Student: The target is a DUF4157 domain-containing protein from unclassified Deltaproteobacteria, possibly just one domain: MSDVYNSKLAKLLKRITGAGEYAITTGKSCCRYSCSEDFVSAAWRKHEETHKKQFVELGCFQFVIQYLWETVKHGYKNNKFEIEARHGER

The starting minibinder is: QKKLEKIEKKFKFAFKLFIALVKLLLNNNPPSPEELEELFERLKDAAYAFVAIFAHMDGGVIDDDDFVKLVEKNIKKLLDKIEKIKKKLEQQQ

Folding the sequences together gives this model.
Amino acid sequence: MSDVYNSKLAKLLKRITGAGEYAITTGKSCCRYSCSEDFVSAAWRKHEETHKKQFVELGCFQFVIQYLWETVKHGYKNNKFEIEARHGER
Amino acid sequence: QKKLEKIEKKFKFAFKLFIALVKLLLNNNPPSPEELEELFERLKDAAYAFVAIFAHMDGGVIDDDDFVKLVEKNIKKLLDKIEKIKKKLEQQQ
């Protein structure tokens, strides 16, 4: 399983959210970027690679459930999984 | 075609699961009128991620137009349900 660049799904989410570019990690081994590989910075890639690790550590079902709970309760910026991914960017 | 049918079943499961989580949160932490707008913006953000992730967990790298249309359709359904829940809470307050 490999990452998907210029992803139509990621471009849909980019349009809906109004983001400049958008990425979403959809499993243990797949991240979808709205742009070509050349435009993915090292920090951004490390951020998404952290989400792959979170899928591996918790399993897909449990990670998705906890991620959604964190997003609803604390918002995206203060979601513990997003905080961890931002720390992984260094 | 069989892959899209499998994904559509996941959307049905995902929809039920998301709504159950929303109801659980609201029952345990009833929002004040001041909190309603922000809470429902968070729910919309969560809905986008939830539908996209659930659509792909088994499907790998599917990214064609039919798949994207299916995801968009289900996002709209979930947002409509979220809006209905919000309006019911506003009526109760």

Where do they meet?

Tutor: The binder's first helix lies against target Phe61, Ile65 and Trp69. Its second crosses target Ile24, Phe55, Val64 and Leu68, the following loop reaches target Ser7, Lys8 and Arg32, and its third helix covers target Leu9 and Leu12. All structures here are models, and the binding outcomes are predicted from them rather than measured.

Student: What happens with binder substitutions Leu39 to Ser, Ala49 to Ile and Phe67 to Ile?

Tutor: Computed binding drops sharply. Originally, Phe67 rests on target Leu9, Leu39 grazes target Val72, and Ala49 grazes target Ile24 and Tyr67. The variant cannot be placed reliably, so the cause is unclear. The starting sequence remains our working design, the one each variant is built from and compared with.

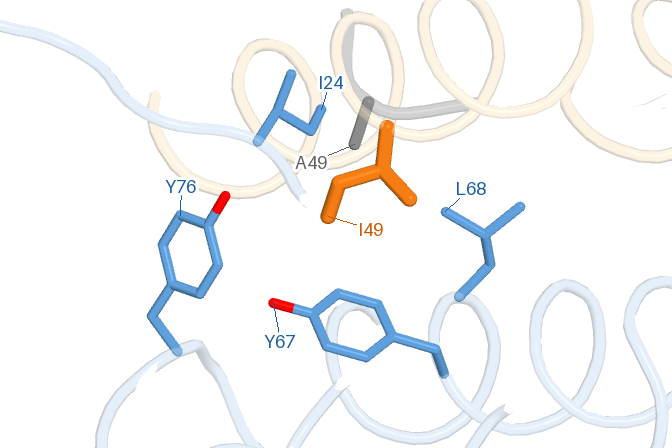
Binder Ala49 to Ile near target Ile24 and Tyr67, with the old side chain gray, the new one orange and target residues blue. Dashes in these pictures mark polar contacts in a single prediction; the text follows the consensus of the predictions, so the two can differ.

Student: And Leu21 to Tyr, Arg42 to Glu and Phe67 to Leu?

Tutor: This is expected to be a much weaker binder, with no dependable modeled arrangement. Leu21 and Phe67 originally contact target Trp69 and Leu9, respectively, while Arg42 hydrogen-bonds to the backbone of target Lys73. Glutamate cannot donate that bond, though any of the substitutions could be responsible.

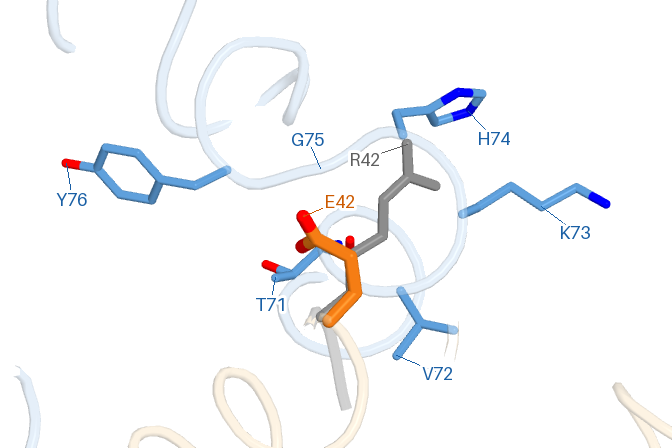
Binder Arg42 to Glu beside target Val72, Lys73, His74 and Gly75.

Student: What about Ala49 to Lys, Ile53 to Phe and His56 to Phe?

Tutor: Together they are predicted to strengthen binding, and this becomes the working design. Phe53 keeps isoleucine's contacts with target Ile24, Phe55 and Val64 and adds Tyr67. Phe56 gives up histidine's hydrogen bond to target Arg32 but lies against that residue, Leu9 and Thr26. Lys49 makes only glancing contacts. The phenyl rings may fill these largely nonpolar patches better, although no substitution is isolated.

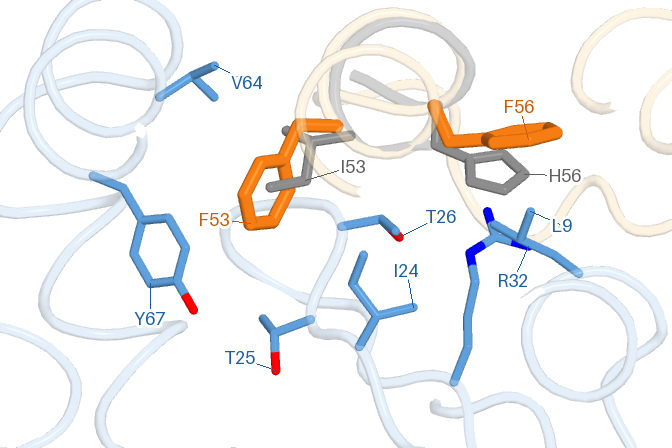
Binder Ile53 to Phe and His56 to Phe among target Leu9, Ile24, Thr26, Arg32, Val64 and Tyr67.

Student: How does Phe50 to Ala fare?

Tutor: Computed binding goes up, and Ala50 is carried forward. Phenylalanine touches target Val64 and Leu68, while alanine keeps only Leu68. Binder Phe18, Leu24 and Leu25 gain contacts with target Val72, Trp69 and Lys73, respectively, though binder Arg42 and Val61 lose some. Removing the ring may let the first helix settle against the target.

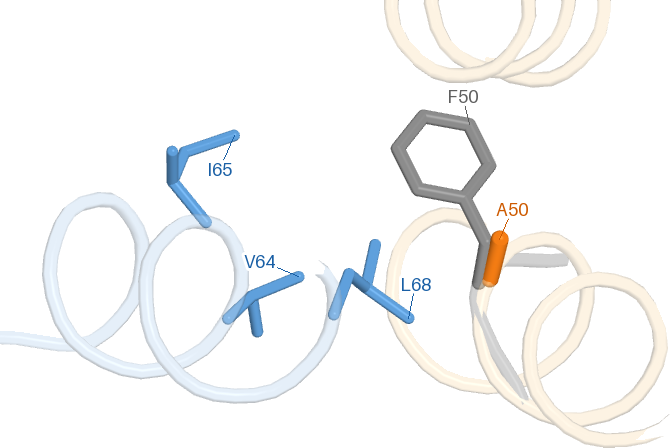
Binder Phe50 to Ala facing target Val64, Ile65 and Leu68.

Student: And Leu21 to Phe?

Tutor: It is predicted to bind more weakly. Leucine only brushes target Leu68 and Trp69, whereas phenylalanine presses on Trp69 and Val72. However, binder Phe13, Leu17 and Phe18 each lose a contact, suggesting that the ring gains its packing at the expense of the rest of the helix.

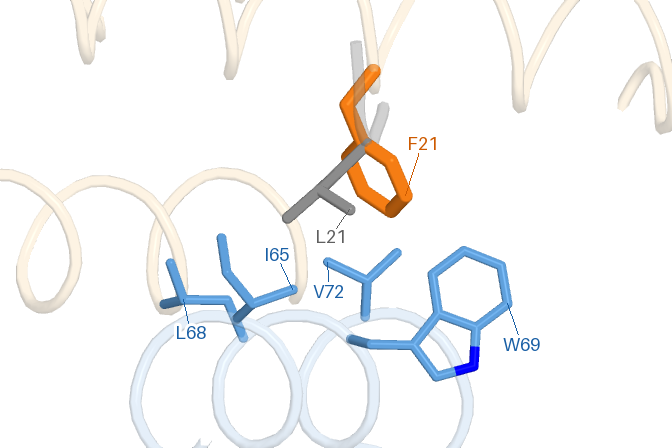
Binder Leu21 to Phe near target Leu68, Trp69 and Val72.

Student: What does Ala46 to Lys do?

Tutor: It is predicted to be strongly deleterious. Alanine sits against target Thr71, and with lysine no trustworthy complex emerges. There is probably too little room for a long, charged side chain.

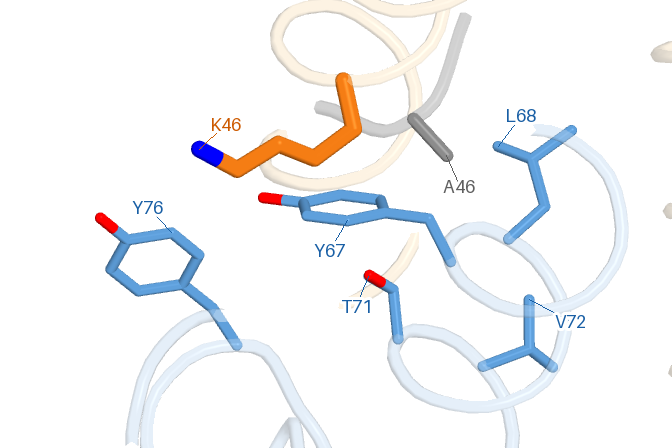
Binder Ala46 to Lys beside target Leu68, Thr71 and Val72.

Student: How about Tyr48 to Gly, Phe54 to Trp and Asp63 to Gly?

Tutor: Computed binding falls steeply, and the variant's placement is uncertain. In the working design, Tyr48 covers target Ile16 and Thr17, Phe54 meets target Phe61 and Val64, and Asp63 makes hydrogen bonds around target Ser7 and a salt bridge to Arg32. The glycines remove two interacting side chains and tryptophan may crowd its site, but these effects cannot be separated.

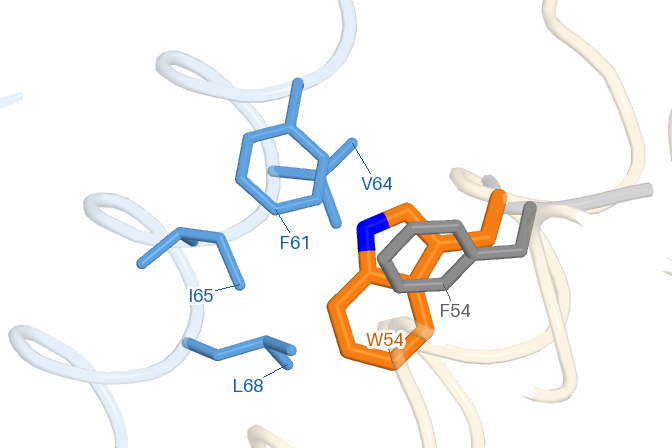
Binder Phe54 to Trp near target Phe61 and Val64.

Student: And Phe11 to Leu, Lys49 to Ala and Gly59 to Asp?

Tutor: The variant is expected to be a far weaker binder. Lys49 now lies along target Tyr67, which alanine scarcely reaches, while binder positions 11 and 59 have little target contact either way. Binder Gly60 also loses its backbone hydrogen bond to target Arg32. Lost lysine packing or a loop disturbed by replacing glycine could each contribute.

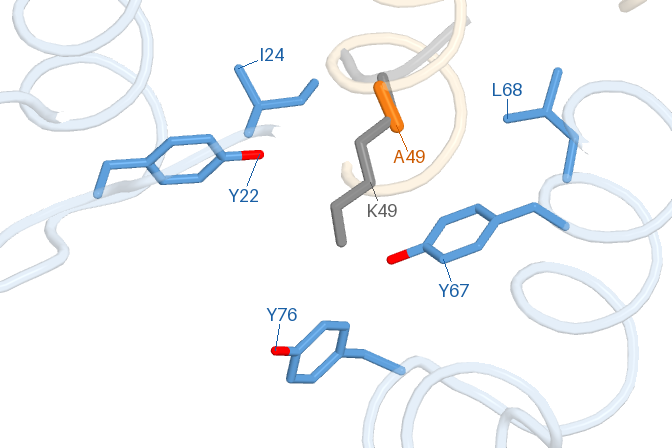
Binder Lys49 to Ala among target Ile24, Tyr67 and Leu68.

Student: What of Phe18 to Tyr, Phe54 to Lys and Val71 to Thr?

Tutor: They are predicted to weaken binding greatly. Lys54 loses phenylalanine's contacts with target Phe61 and Val64, and Tyr18 only skims target Val72. Binder Thr71, like valine, still meets target Leu9 and Leu12. Offering a charge to a hydrophobic patch is a plausible cause, though it is not tested alone.

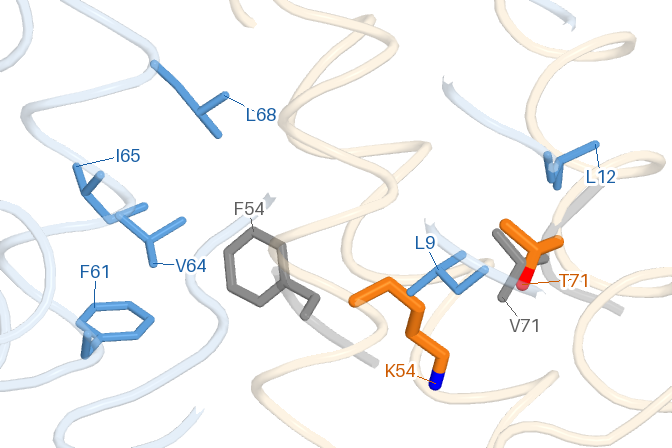
Binder Val71 to Thr and Phe54 to Lys with target Leu9, Leu12, Phe61 and Val64.

Student: What happens with Leu21 to Phe, Phe56 to Asn and Met57 to Ser?

Tutor: Computed binding goes down. Asn56 hydrogen-bonds to target Arg32 but lacks the ring's contact with Leu9, and Ser57 loses methionine's packing against target Cys60 and Phe61. Phe21, which meets target Trp69, is already unfavorable alone, so the cost of the other two is uncertain.

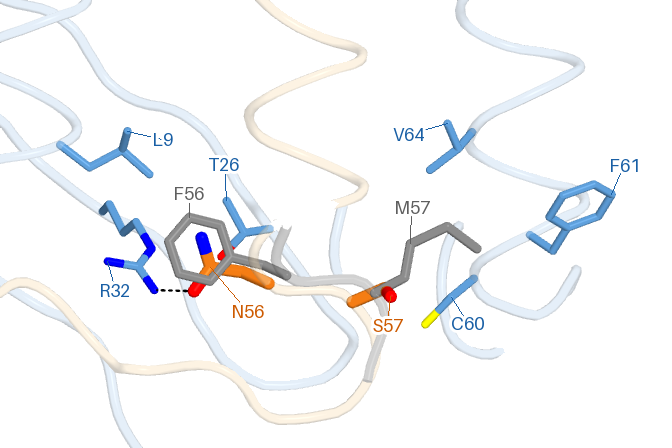
Binder Phe56 to Asn and Met57 to Ser near target Leu9, Arg32, Cys60 and Phe61.

Student: And Leu24 to Lys, Leu25 to Ala and Asp63 to Glu?

Tutor: This variant is predicted to bind more tightly and becomes the working design. Lys24 preserves leucine's packing against target Trp69, while Ala25 retains only light contact with Trp69 and Val72. Glu63 keeps the hydrogen bond to target Ser7 and the salt bridge to Arg32. Binder Asp45 and Ala52 gain contacts with target Thr71 and Leu9, respectively, but others disappear, so the contacts offer no simple explanation.

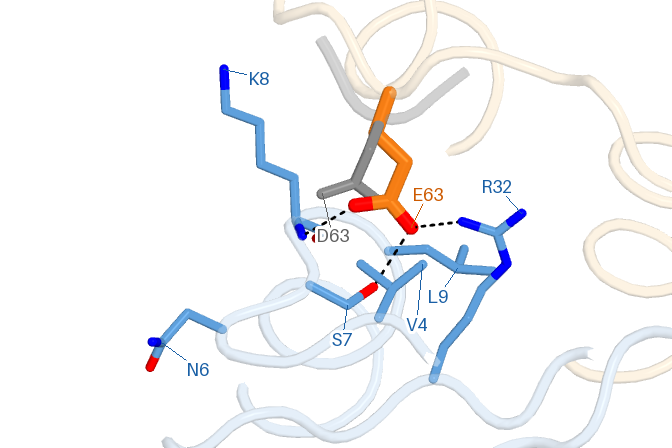
Binder Asp63 to Glu beside target Ser7, Lys8, Leu9 and Arg32.

Student: How does Leu21 to Val fare?

Tutor: It is predicted to be deleterious. Leucine now reaches target Leu68 and Trp69, and the shorter valine keeps only Trp69. Since phenylalanine is also unfavorable, leucine's intermediate size seems to suit this spot.

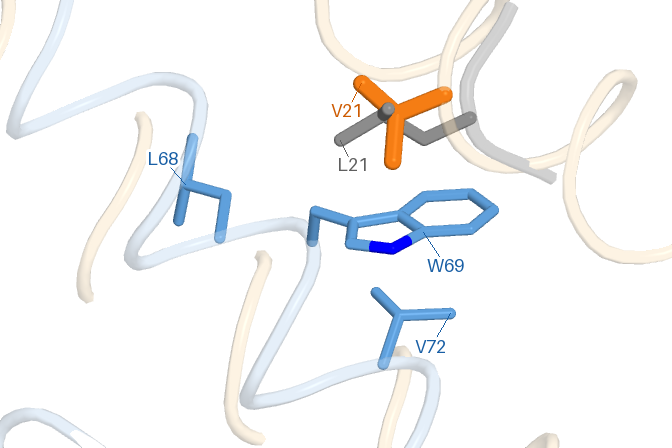
Binder Leu21 to Val facing target Leu68, Trp69 and Val72.

Student: What about Phe13 to Met, Arg42 to Lys and Phe53 to Leu?

Tutor: A much weaker binder is expected. Met13 loses contact with target Phe61. Lys42 touches target Tyr76 but gives up arginine's hydrogen bond to the Val72 backbone. Leu53 keeps target Phe55 and Val64 and picks up Thr26, yet loses Ile24 and Tyr67. Reduced aromatic packing may account for part of the decline.

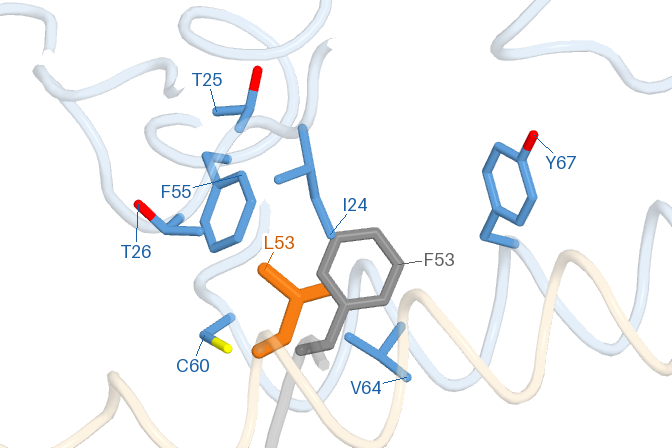
Binder Phe53 to Leu among target Ile24, Thr26, Phe55, Val64 and Tyr67.

Student: And Ala25 to Gly, Leu39 to Ala and Ala46 to Leu?

Tutor: Computed binding goes far down. Binder positions 25 and 39 shed only faint contacts. Leu46 touches target Leu68 as well as Thr71, but binder Arg42 loses its hold on target Val72 and Gly75. As with lysine, bulk at position 46 may push the helix away, and glycine could also destabilize the first helix.

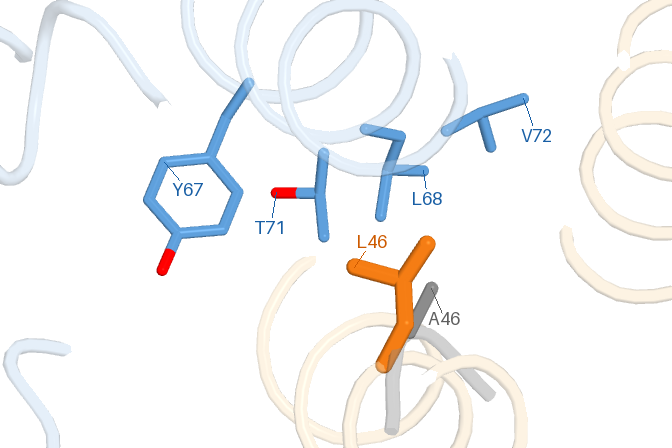
Binder Ala46 to Leu beside target Leu68, Thr71 and Val72.

Student: What does Phe56 to Trp do?

Tutor: It is predicted to weaken binding substantially. Both rings contact target Leu9, Thr26 and Arg32, so the contacts do not explain the difference. The larger indole may simply fit less comfortably.

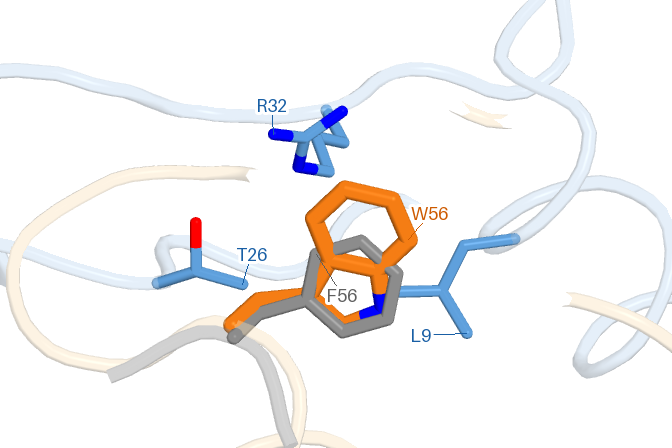
Binder Phe56 to Trp near target Leu9, Thr26 and Arg32.

Student: How about Asn28 to Glu, Val68 to Met and Ile75 to Met?

Tutor: This is expected to be a stronger binder, and all three enter the working design. Asn28 has no lasting target contact, whereas Glu28 rests on target Trp69 and forms a salt bridge with Lys73. Met68 keeps target Lys8 and trades Leu12 for Leu9, while Met75 covers target Leu12 in place of Ile16. The charge pair and the flexible methionines may both help.

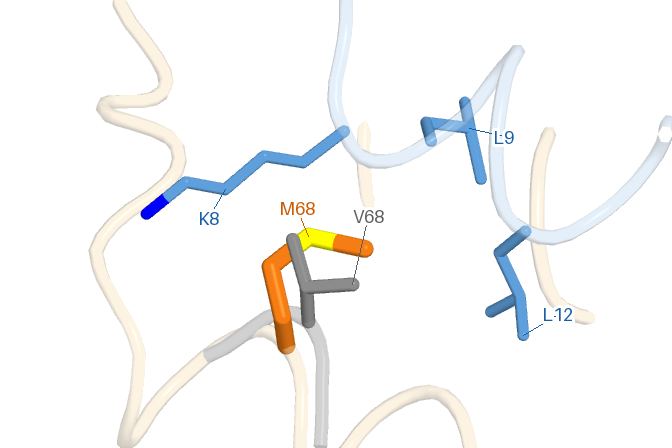
Binder Val68 to Met beside target Lys8, Leu9 and Leu12.

Student: And Phe15 to Glu, Lys69 to Ala and Lys76 to Tyr?

Tutor: The combination is predicted to be neutral and is not kept. None of the original residues consistently touches the target, and binder Tyr76 only grazes target Arg15 and Ile16. These positions probably lie outside the main interface.

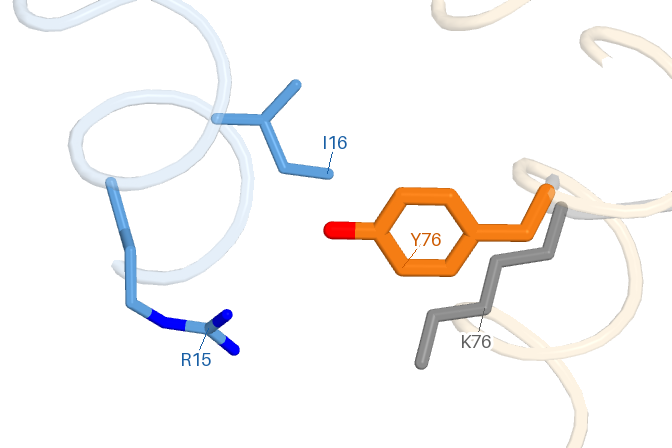
Binder Lys76 to Tyr near target Arg15 and Ile16.

Student: What of Asn29 to Glu, Arg42 to Asn and Tyr48 to Leu?

Tutor: Computed binding is about unchanged, so the working design stays. Glu29 turns a faint contact with target Lys73 into a salt bridge, and Leu48 adds target Leu13 to Ile16. Asn42 still touches target Gly75 but loses the hydrogen bond to the Val72 backbone. The gains and the loss may cancel.

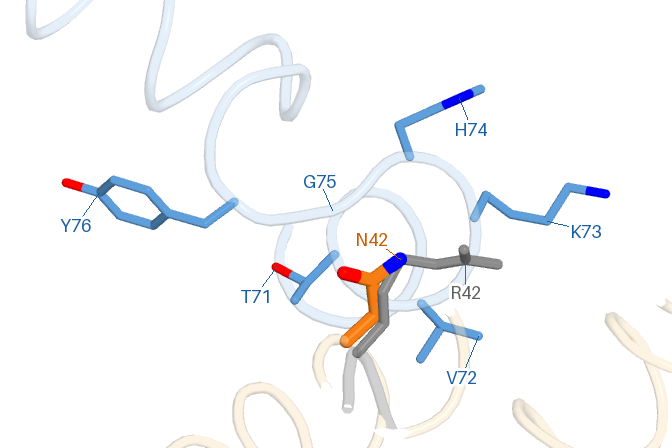
Binder Arg42 to Asn beside target Val72, Lys73 and Gly75.

Student: Which design comes out best overall?

Tutor: The working design, which has acquired Lys24, Ala25, Glu28, Lys49, Ala50, Phe53, Phe56, Glu63, Met68 and Met75. It is predicted to bind far more tightly than the starting design, with a confidently modeled interface. Its sequence is: QKKLEKIEKKFKFAFKLFIALVKKALNENPPSPEELEELFERLKDAAYKAVAFFAFMDGGVIEDDDFMKLVEKNMKKLLDKIEKIKKKLEQQQ

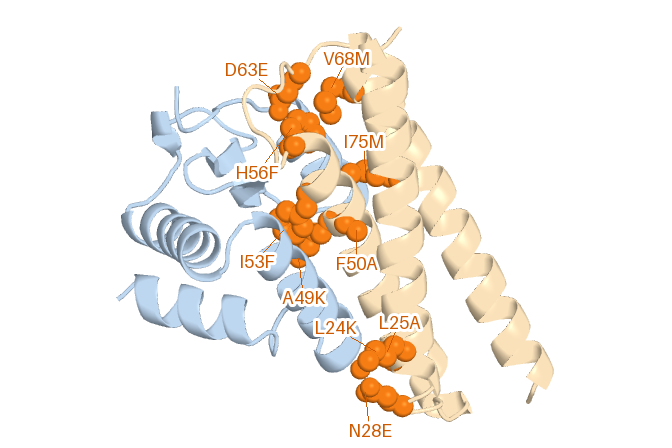
The final complex, with the target pale blue, the binder pale orange and side chains that differ from the start as orange spheres.

Student: So what does this target want from a binder?

Tutor: The predictions favor a hydrophobic center with closely matched side-chain sizes. Binder Phe53 spans target Ile24, Phe55, Val64 and Tyr67, binder Phe54 meets target Phe61 and Val64, and binder Phe56 fits against target Leu9, Thr26 and Arg32. Alongside these rings, they favor small alanines at binder positions 46 and 50, and leucine at 21 against target Trp69.

Around that center, the favored design pairs binder Glu63 with target Ser7 and Arg32, binder Glu28 with target Lys73, and binder Lys49 with target Tyr67, while binder Met68 and Met75 cover target Leu9 and Leu12. These choices, like Phe53 and Phe54, are assessed only in combinations, so their individual value is less certain.

The predictions argue most directly against lysine at binder position 46, phenylalanine at 50, tryptophan at 56, and phenylalanine or valine at 21. More tentatively, they disfavor leucine at 46 or 53 and a charge at 54. Extra bulk appears useful only where it fits without displacing the rest of the interface.